# Side-chain replacements in a minibinder against a carboxymuconolactone decarboxylase-like protein

The target was a bacterial carboxymuconolactone decarboxylase-like domain-containing protein.

Target sequence: MNTRIELNQMPNGLLDGILKTELYLKKSGFDLKLIELVKYRVSQINKCGYCLAMHHQEALALGESELRLHTLIAYKECPYFEDHEKAALEFAENLTLTHQTEVDDQLYALLKKHYSKEQISILTLAITQINAWNRINKTIGAVPGSYTENKD

Starting binder sequence: GKLTDFERLRRESENLERAAKEKGLTESEYAEIQQDLFLKTALVILDGGDLEDYRPLFPEEMFQLLKNIVERFKSQ

Co-folded model of the target and the binder:
């Protein structure tokens, strides 16, 4: 897949809102390593290759392990993730796959065991943000250095 | 010693140029990595970095895009 839309072909200001949100998340005081883990998981669900490559690098820079990222798609079966991480991952999955899942009272109660209302709000914003990035990058053709010319 | 944000991003820029010359990146591969560098740089500057420090990391046209982003944020 080749890049379809270059940065200089986008309208001025198009990315400003999403960059402002990214800055807020960085300064929020929320656990940035956990945010990157959530971003990686959402990027798996949405199958964004560019985002997977980028957030792999970002997660490692924050001290994440290759094994945790490799097993993340099966996190419910793995001993490598803490209960608060599993709650955030379930939240991210349900908020990403809204056509199939709900953020119901049981899930919210689980989140409240681990996070304040303020933290849940920040986590909600992080999840919506990565979903937006996944869709932008898939549309503009951002790829992790691969190109496929052949089809059927 | 630890690397400053500038030193880290400068090294990423140098690694990109070296990889392009030595390994032969496609245009798409180069553009993807440079876009990533651009976005990381924008966030560092918006977080308090000095815009002019980063001028050498980008072609002038891309630096102007970066400058425009920074100026819009400062005018708010």
């Amino acid at each position: 897949m080749n890049t379809r839309i270059e940065l200089n072909q986008m309208p001025n200001g198009l990315l400003d809102g999403i960059l402002k949100t990214e800055l807020y998340l960085k300064k929020s005081g929320f656990d940035l390593k956990l945010i990157e883990l959530v971003k990686y998981r959402v990027s798996q669900i949405n199958k964004c290759g560019y985002c997977l490559a980028m957030h792999h690098q970002e997660a490692l820079a924050l001290g994440e392990s290759e094994l945790r990222l490799h097993t993340l798609i099966a996190y419910k079966e793995c001993p490598y993730f803490e209960d608060h991480e599993k709650a955030a991952l379930e939240f991210a999955e349900n908020l990403t796959l809204t056509h199939q899942t709900e953020v119901d009272d049981q899930l919210y109660a689980l989140l409240k065991k681990h996070y304040s209302k303020e933290q849940i709000s920040i986590l909600t914003l992080a999840i919506t943000q990565i979903n937006a990035w996944n869709r932008i990058n898939k549309t503009i053709g951002a790829v992790p250095g691969s190109y496929t010319e052949n089809k059927d | 010693g630890k690397l400053t944000d500038f030193e880290r991003l400068r090294r990423e820029s140098e690694n990109l140029e070296r990889a392009a010359k030595e390994k032969g990146l496609t245009e798409s591969e180069y553009a993807e990595i440079q876009q990533d560098l651009f976005l990381k740089t924008a966030l560092v500057i918006l977080d308090g970095g000095d815009l002019e420090d980063y001028r050498p990391l980008f072609p002038e046209e891309m630096f102007q895009l970066l400058k425009n982003i920074v100026e819009r944020f400062k005018s708010q």

All structures and outcomes described here were computed rather than measured.

## Trial 1: Glutamate 32 to aspartate, leucine 65 to aspartate, arginine 72 to glutamate

The starting binder, the first working design, could not be placed reliably on the target, so its contacts were unknown. These replacements were predicted to weaken binding and were discarded. Placement remained uncertain, leaving the result unexplained.

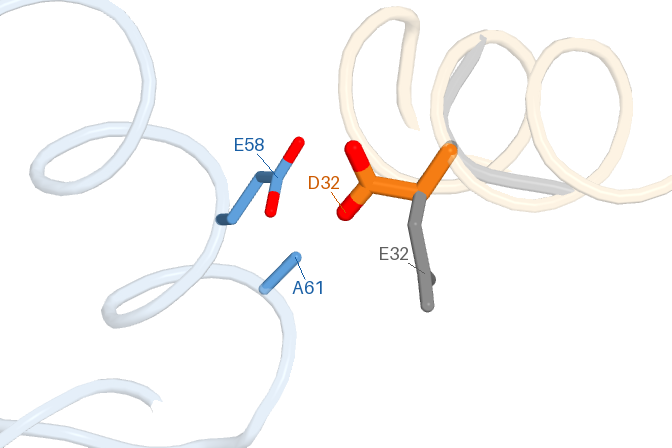
Glutamate 32 (gray) to aspartate (orange) with target Glu58 and Ala61 (blue), the old binder overlaid on the new pose. Each close-up shows one of several predicted models, with close polar atoms joined by dashes; a bond that most other predictions lack is treated as absent in the text.

## Trial 2: Leucine 16 to isoleucine, glutamate 32 to threonine

Neither original residue had assignable contacts. Predicted affinity increased greatly, and both replacements entered the working design. Thr32 hydrogen-bonded to target Thr3 and the Val143 backbone while nestling against Tyr50, Ala142 and Val143. Ile16 made no consistent contact. A small hydroxyl side chain plausibly suited position 32, although neither replacement was tested alone.

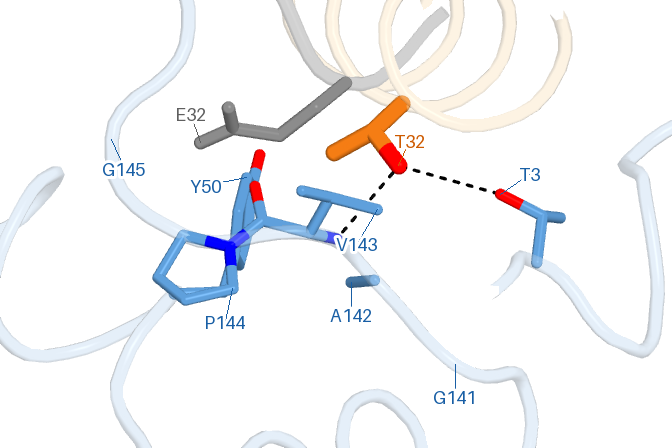
Glutamate 32 to threonine, with target Thr3, Tyr50 and Val143.

## Trial 3: Glutamate 29 to tyrosine, phenylalanine 73 to glutamate

Glu29 grazed target Val143 and Tyr147; Phe73 rested on target Asp16 and Lys20. The variant underperformed in silico. Tyr29 hydrogen-bonded to the target's Ser146 backbone, but Glu73 only brushed Lys20. Lost packing and repulsion from Asp16 may have outweighed the gain.

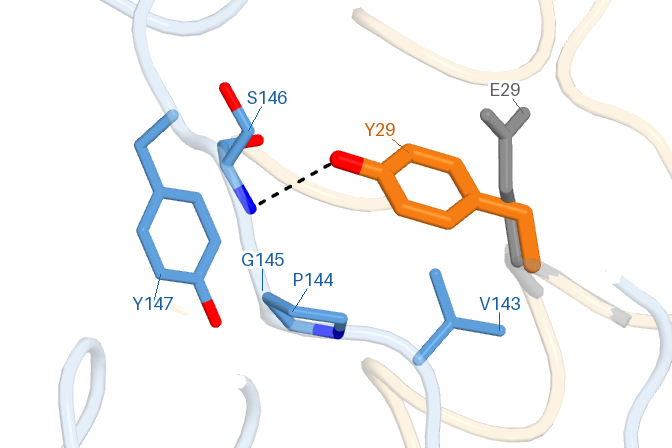
Glutamate 29 to tyrosine, with target Val143 and Ser146.

## Trial 4: Leucine 46 to glutamine, phenylalanine 73 to arginine

Leu46 skimmed target Leu19 and Leu23, while Phe73 covered target Asp16 and Lys20. The pair was predicted to destabilize the complex severely. No reliable binding mode remained, perhaps because both positions had become polar.

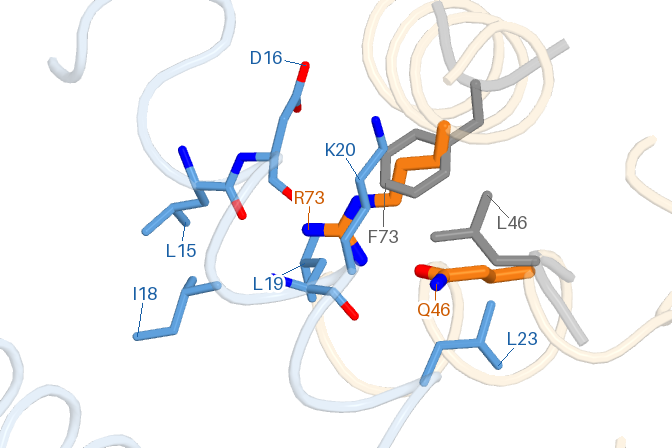
Leucine 46 to glutamine and phenylalanine 73 to arginine, overlaid on the earlier pose with target Leu19, Lys20 and Leu23.

## Trial 5: Phenylalanine 38 to tyrosine, arginine 72 to glutamate

Phe38 touched target Leu7, and Arg72 formed a salt bridge with target Asp16. Predicted affinity decreased. Tyr38 kept its contact, but Glu72 scarcely reached Asp16, suggesting a cost for turning charge attraction into repulsion.

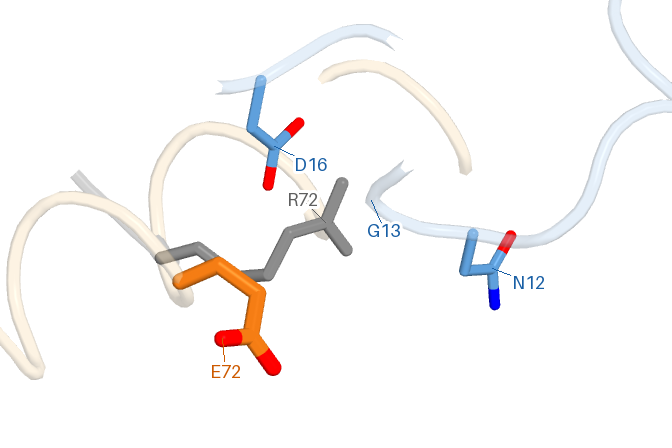
Arginine 72 to glutamate, with target Asp16.

## Trial 6: Glutamate 29 to methionine, lysine 40 to methionine

Glu29 lightly touched target Val143 and Tyr147, as Lys40 did target Glu58. The replacements were predicted to be highly damaging. The binder's placement became uncertain, which such faint contacts did not explain.

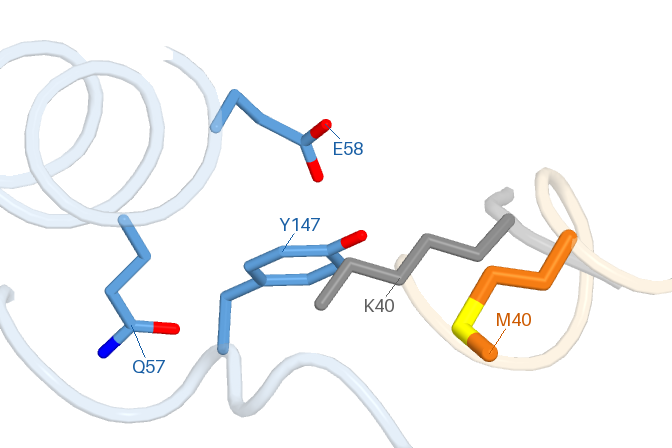
Lysine 40 to methionine, with target Gln57 and Glu58.

## Trial 7: Asparagine 15 to glutamate, leucine 25 to isoleucine, serine 28 to glutamate

Asn15 lay against target Glu149 and Leu25 against target Tyr147; Ser28 hydrogen-bonded with target Thr3. Binding was predicted to weaken. Glu15 merely grazed target Lys151, Ile25 lacked a steady partner, and Glu28 touched only target Asn2. Any of these losses could have contributed.

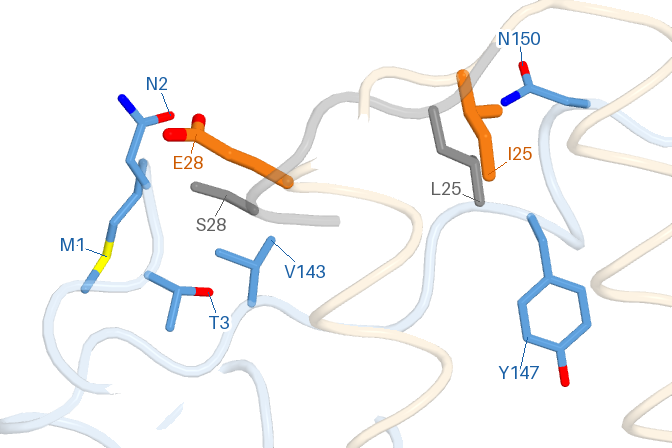
Serine 28 to glutamate and leucine 25 to isoleucine, with target Thr3 and Tyr147.

## Trial 8: Isoleucine 69 to lysine, arginine 72 to histidine

Ile69 contacted target Leu19, and Arg72 paired with target Asp16. Predicted affinity decreased sharply. Lys69 only brushed Asp16, to which His72 offered a hydrogen bond. That was probably poor compensation for a hydrophobic contact and a salt bridge.

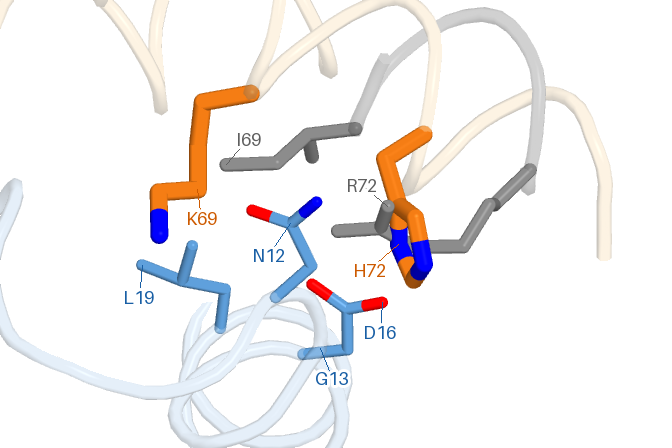
Isoleucine 69 to lysine and arginine 72 to histidine, with target Asp16 and Leu19.

## Trial 9: Leucine 43 to asparagine, leucine 65 to asparagine

Leu43 sat against target Leu19 and Glu22, and Leu65 against target Asn8. The variant underperformed badly in silico and could not be positioned with confidence. Polar amides probably could not replace the leucines' packing, whether at the interface or within the binder.

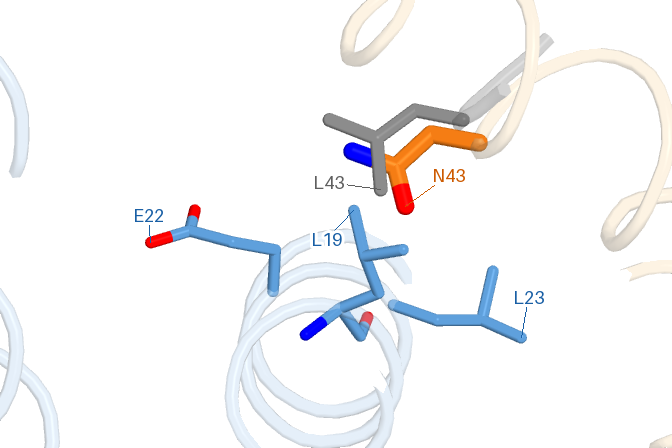
Leucine 43 to asparagine, with target Leu19 and Glu22.

## Trial 10: Serine 28 to phenylalanine, aspartate 47 to glutamine, leucine 65 to phenylalanine

Ser28 hydrogen-bonded with target Thr3, Asp47 formed salt bridges with target Lys26 and Lys27, and Leu65 touched target Asn8. The combination was predicted to destabilize the complex greatly. No dependable arrangement emerged; added bulk and the lost hydroxyl and charge were all plausible causes.

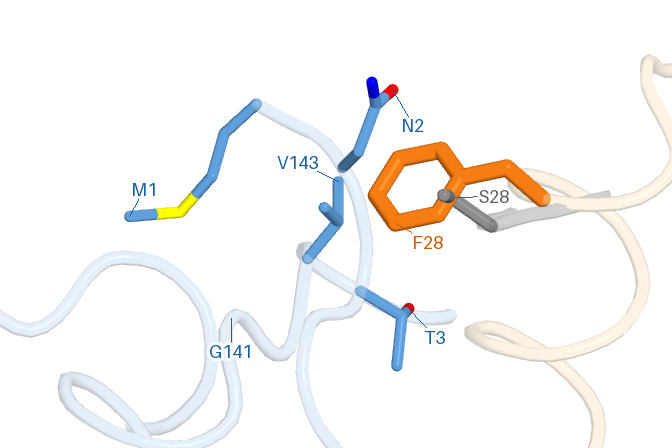
Serine 28 to phenylalanine, with target Asn2 and Thr3.

## Trial 11: Isoleucine 33 to alanine, phenylalanine 73 to isoleucine

Ile33 touched target Ser146 and Tyr147; Phe73 touched target Asp16 and Lys20. The pair was predicted to strengthen binding greatly and joined the working design.

Ile73 kept both partners and added target Leu19, which binder Ile69 released. Ala33 retained Tyr147, while the binder's first helix gained contacts: Arg11 formed a salt bridge with target Glu149, Glu12 met Tyr147, and Asn15 hydrogen-bonded to that tyrosine's backbone. Alanine may have made room for this target loop, although isoleucine's hydrophobic fit could also have contributed.

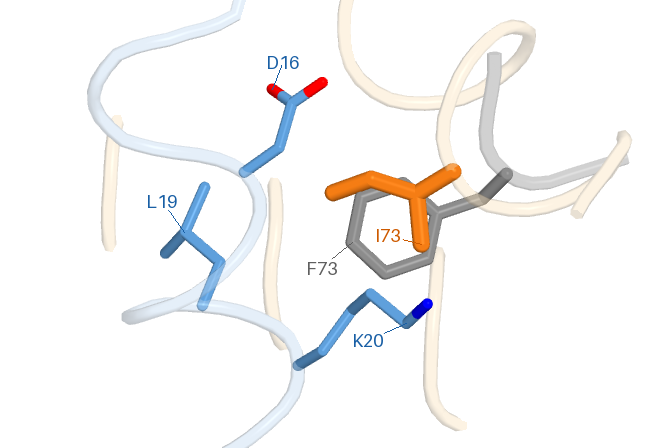
Phenylalanine 73 to isoleucine, with target Asp16, Leu19 and Lys20.

## Trial 12: Serine 28 to glutamate, leucine 57 to tyrosine

Ser28 engaged target Asn2 and Thr3, whereas Leu57 had no regular target partner. Predicted affinity decreased steeply. Glu28 lost the Thr3 hydrogen bonds, Tyr57 found no partner, and the first helix's new contacts disappeared. As in trial 7, glutamate seemed too long to reproduce serine's close fit.

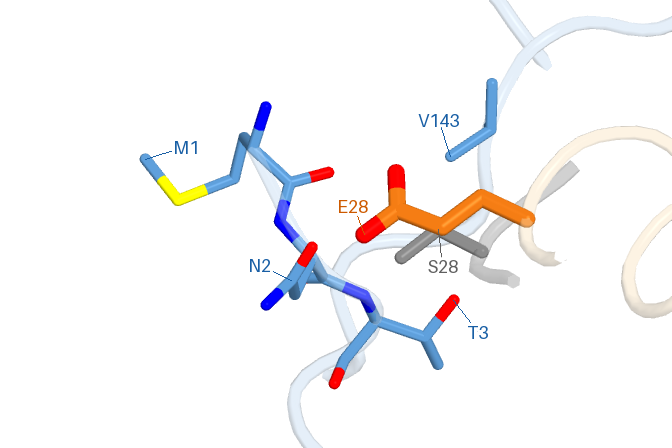
Serine 28 to glutamate, with target Asn2 and Thr3.

## Trial 13: Isoleucine 16 to tryptophan, threonine 32 to histidine

Ile16 now touched target Tyr147, and Thr32 adjoined target Tyr50, Ala142 and Val143. These replacements were predicted to be very damaging. Both larger residues reached target Gly145, but the first helix lost contacts with target Tyr147 and Glu149. Extra bulk may have displaced that loop.

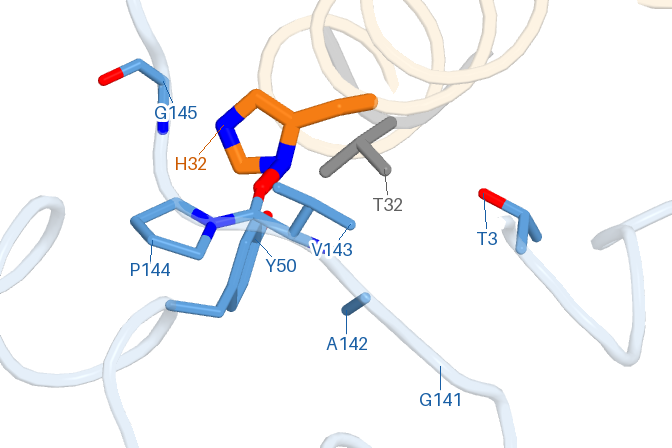
Threonine 32 to histidine, with target Tyr50, Val143 and Gly145.

## Trial 14: Alanine 31 to glycine, threonine 32 to serine, phenylalanine 38 to leucine

Ala31 grazed target Thr3 and Glu6, Thr32 hydrogen-bonded to target Val143 but no longer to Thr3, and Phe38 touched target Leu7. The set was predicted to be advantageous and entered the working design.

Ser32 restored the Thr3 hydrogen bond while keeping the one to Val143's backbone. Leu38 retained Leu7, and Gly31 made no lasting contact. Smaller residues may have let the hydroxyl reach both partners, though individual contributions were unresolved.

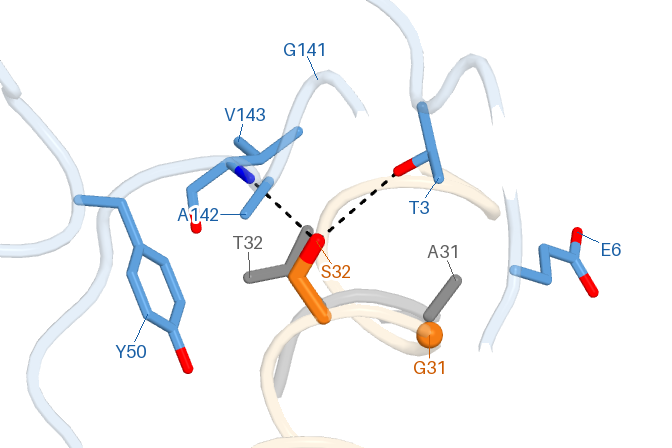
Threonine 32 to serine and alanine 31 to glycine, with target Thr3 and Val143.

## Trial 15: Glutamate 29 to aspartate, glutamate 61 to leucine, isoleucine 73 to valine

Glu29 skimmed target Val143 and Tyr147, Glu61 brushed target Asn8, and Ile73 covered target Asp16, Leu19 and Lys20. Binding was predicted to weaken substantially. The binder shifted: Asp29 grazed target Met1, Leu61 lacked a partner, and Val73 missed Leu19. The shortened side chains perhaps had insufficient reach.

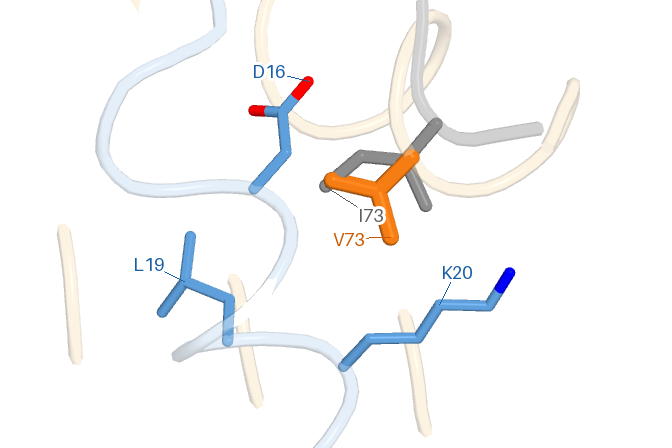
Isoleucine 73 to valine, with target Asp16, Leu19 and Lys20.

## Trial 16: Glutamate 12 to tryptophan, glutamate 29 to lysine, glutamine 76 to tyrosine

Glu12 rested on target Tyr147 and Thr148, Glu29 bordered the same loop, and Gln76 hydrogen-bonded to target Asp16 and Lys20. The variant underperformed severely in silico. Its placement was unreliable, possibly owing to bulky rings or the charge reversal.

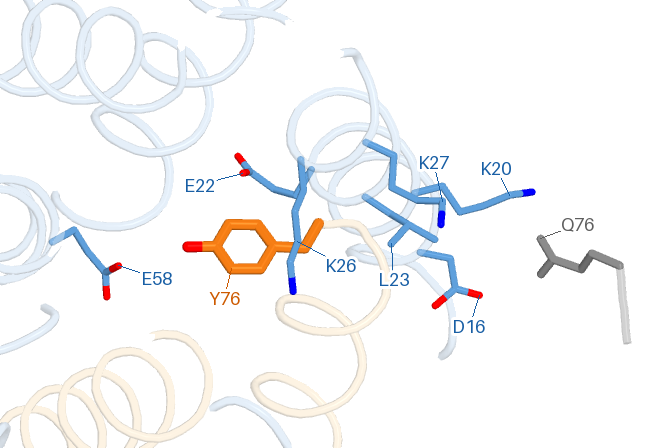
Glutamine 76 to tyrosine, overlaid on the earlier pose with target Asp16 and Lys20.

## Trial 17: Glutamate 29 to asparagine, isoleucine 73 to asparagine

Glu29 just reached target Val143 and Tyr147, while Ile73's partners included target Leu19. Predicted affinity decreased greatly. Asn29 had no steady contact, and Asn73 hydrogen-bonded to target Asp16 but relinquished Leu19 and Lys20. The new bond apparently could not offset the lost packing.

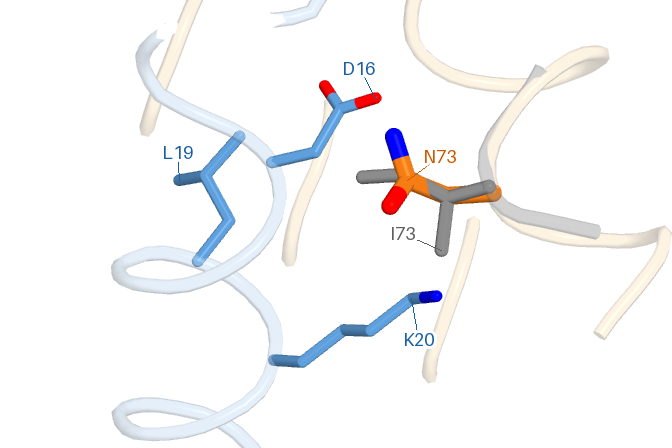
Isoleucine 73 to asparagine, with target Asp16, Leu19 and Lys20.

## Trial 18: Glutamate 12 to aspartate, glutamate 29 to aspartate

Glu12 lay along target Tyr147 and Thr148; Glu29 brushed target Val143 and Tyr147. Shortening both was predicted to be highly damaging. Asp12 only grazed target Thr148 and Asn150, Asp29 skimmed target Met1, and binder Ala19 and Leu25 lost Tyr147. With charge preserved, reduced reach or aspartate's lower helix propensity seemed responsible.

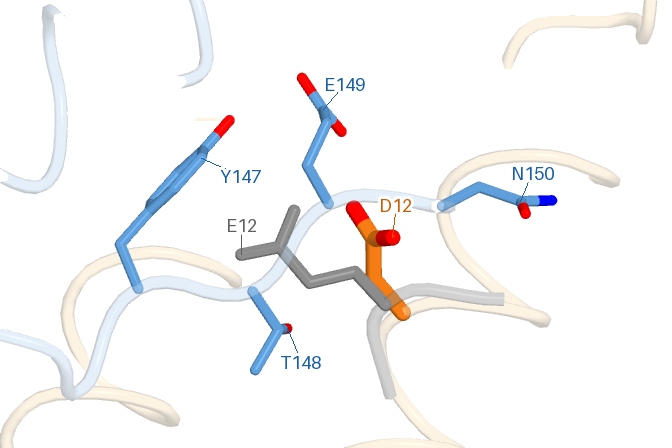
Glutamate 12 to aspartate, with target Tyr147 and Thr148.

## Trial 19: Alanine 19 to serine, glycine 49 to glutamate

Ala19 touched target Tyr147; Gly49, in a binder loop, had no consistent partner. The pair was predicted to destabilize the complex. Ser19 scarcely met Tyr147, and Glu49 remained unengaged. A hydroxyl may have suited the ring less well, or the loop may have needed glycine's flexibility.

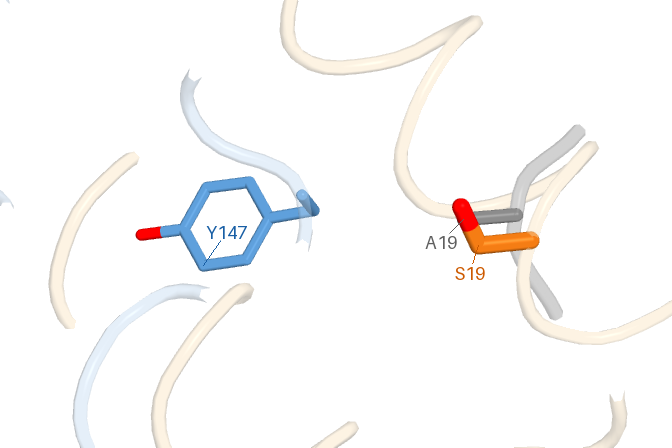
Alanine 19 to serine, with target Tyr147.

## The final design

The best design combined the replacements from trials 2, 11 and 14 and far outperformed the start in silico.

Final sequence: GKLTDFERLRRESENIERAAKEKGLTESEYGSAQQDLLLKTALVILDGGDLEDYRPLFPEEMFQLLKNIVERIKSQ

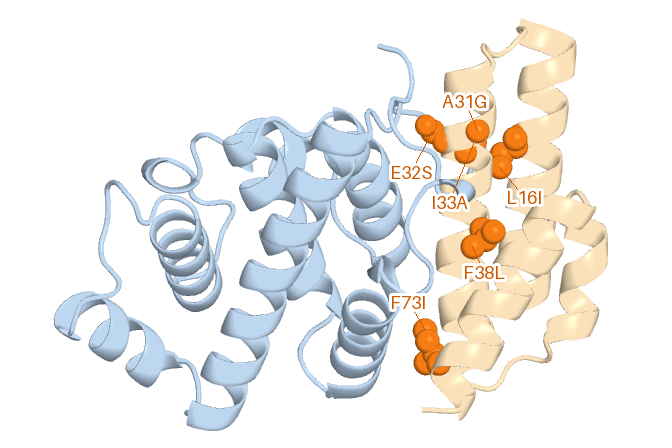
The final complex, with the target pale blue, the binder pale orange and replaced side chains as orange spheres.

Along the binder's second helix, the predictions favored small hydroxyl residues at 28 and 32 for target Thr3 and Val143, and leucines at 38, 39 and 43 for target Leu7, Leu19 and Trp133. Binder Asp36 hydrogen-bonded to target Tyr50, while Lys40 complemented target Glu58, and Asp47 target Lys26 and Lys27.

Around target Tyr147, they favored modest nonpolar side chains at binder positions 16, 19, 25 and 33, with Arg11, Glu12 and Asn15 holding the same loop. Facing target Asp16, Leu19 and Lys20, they favored a positive charge at 72, isoleucine at 73 and a hydrogen-bonding amide at 76.

Although replacements were always tested in groups, the predictions argued against bulk at binder positions 28 and 32, polar residues at 43 and 73, and removing the charges at 47 and 72. Every variant that replaced binder Glu29 also underperformed in silico, despite that residue's faint contacts.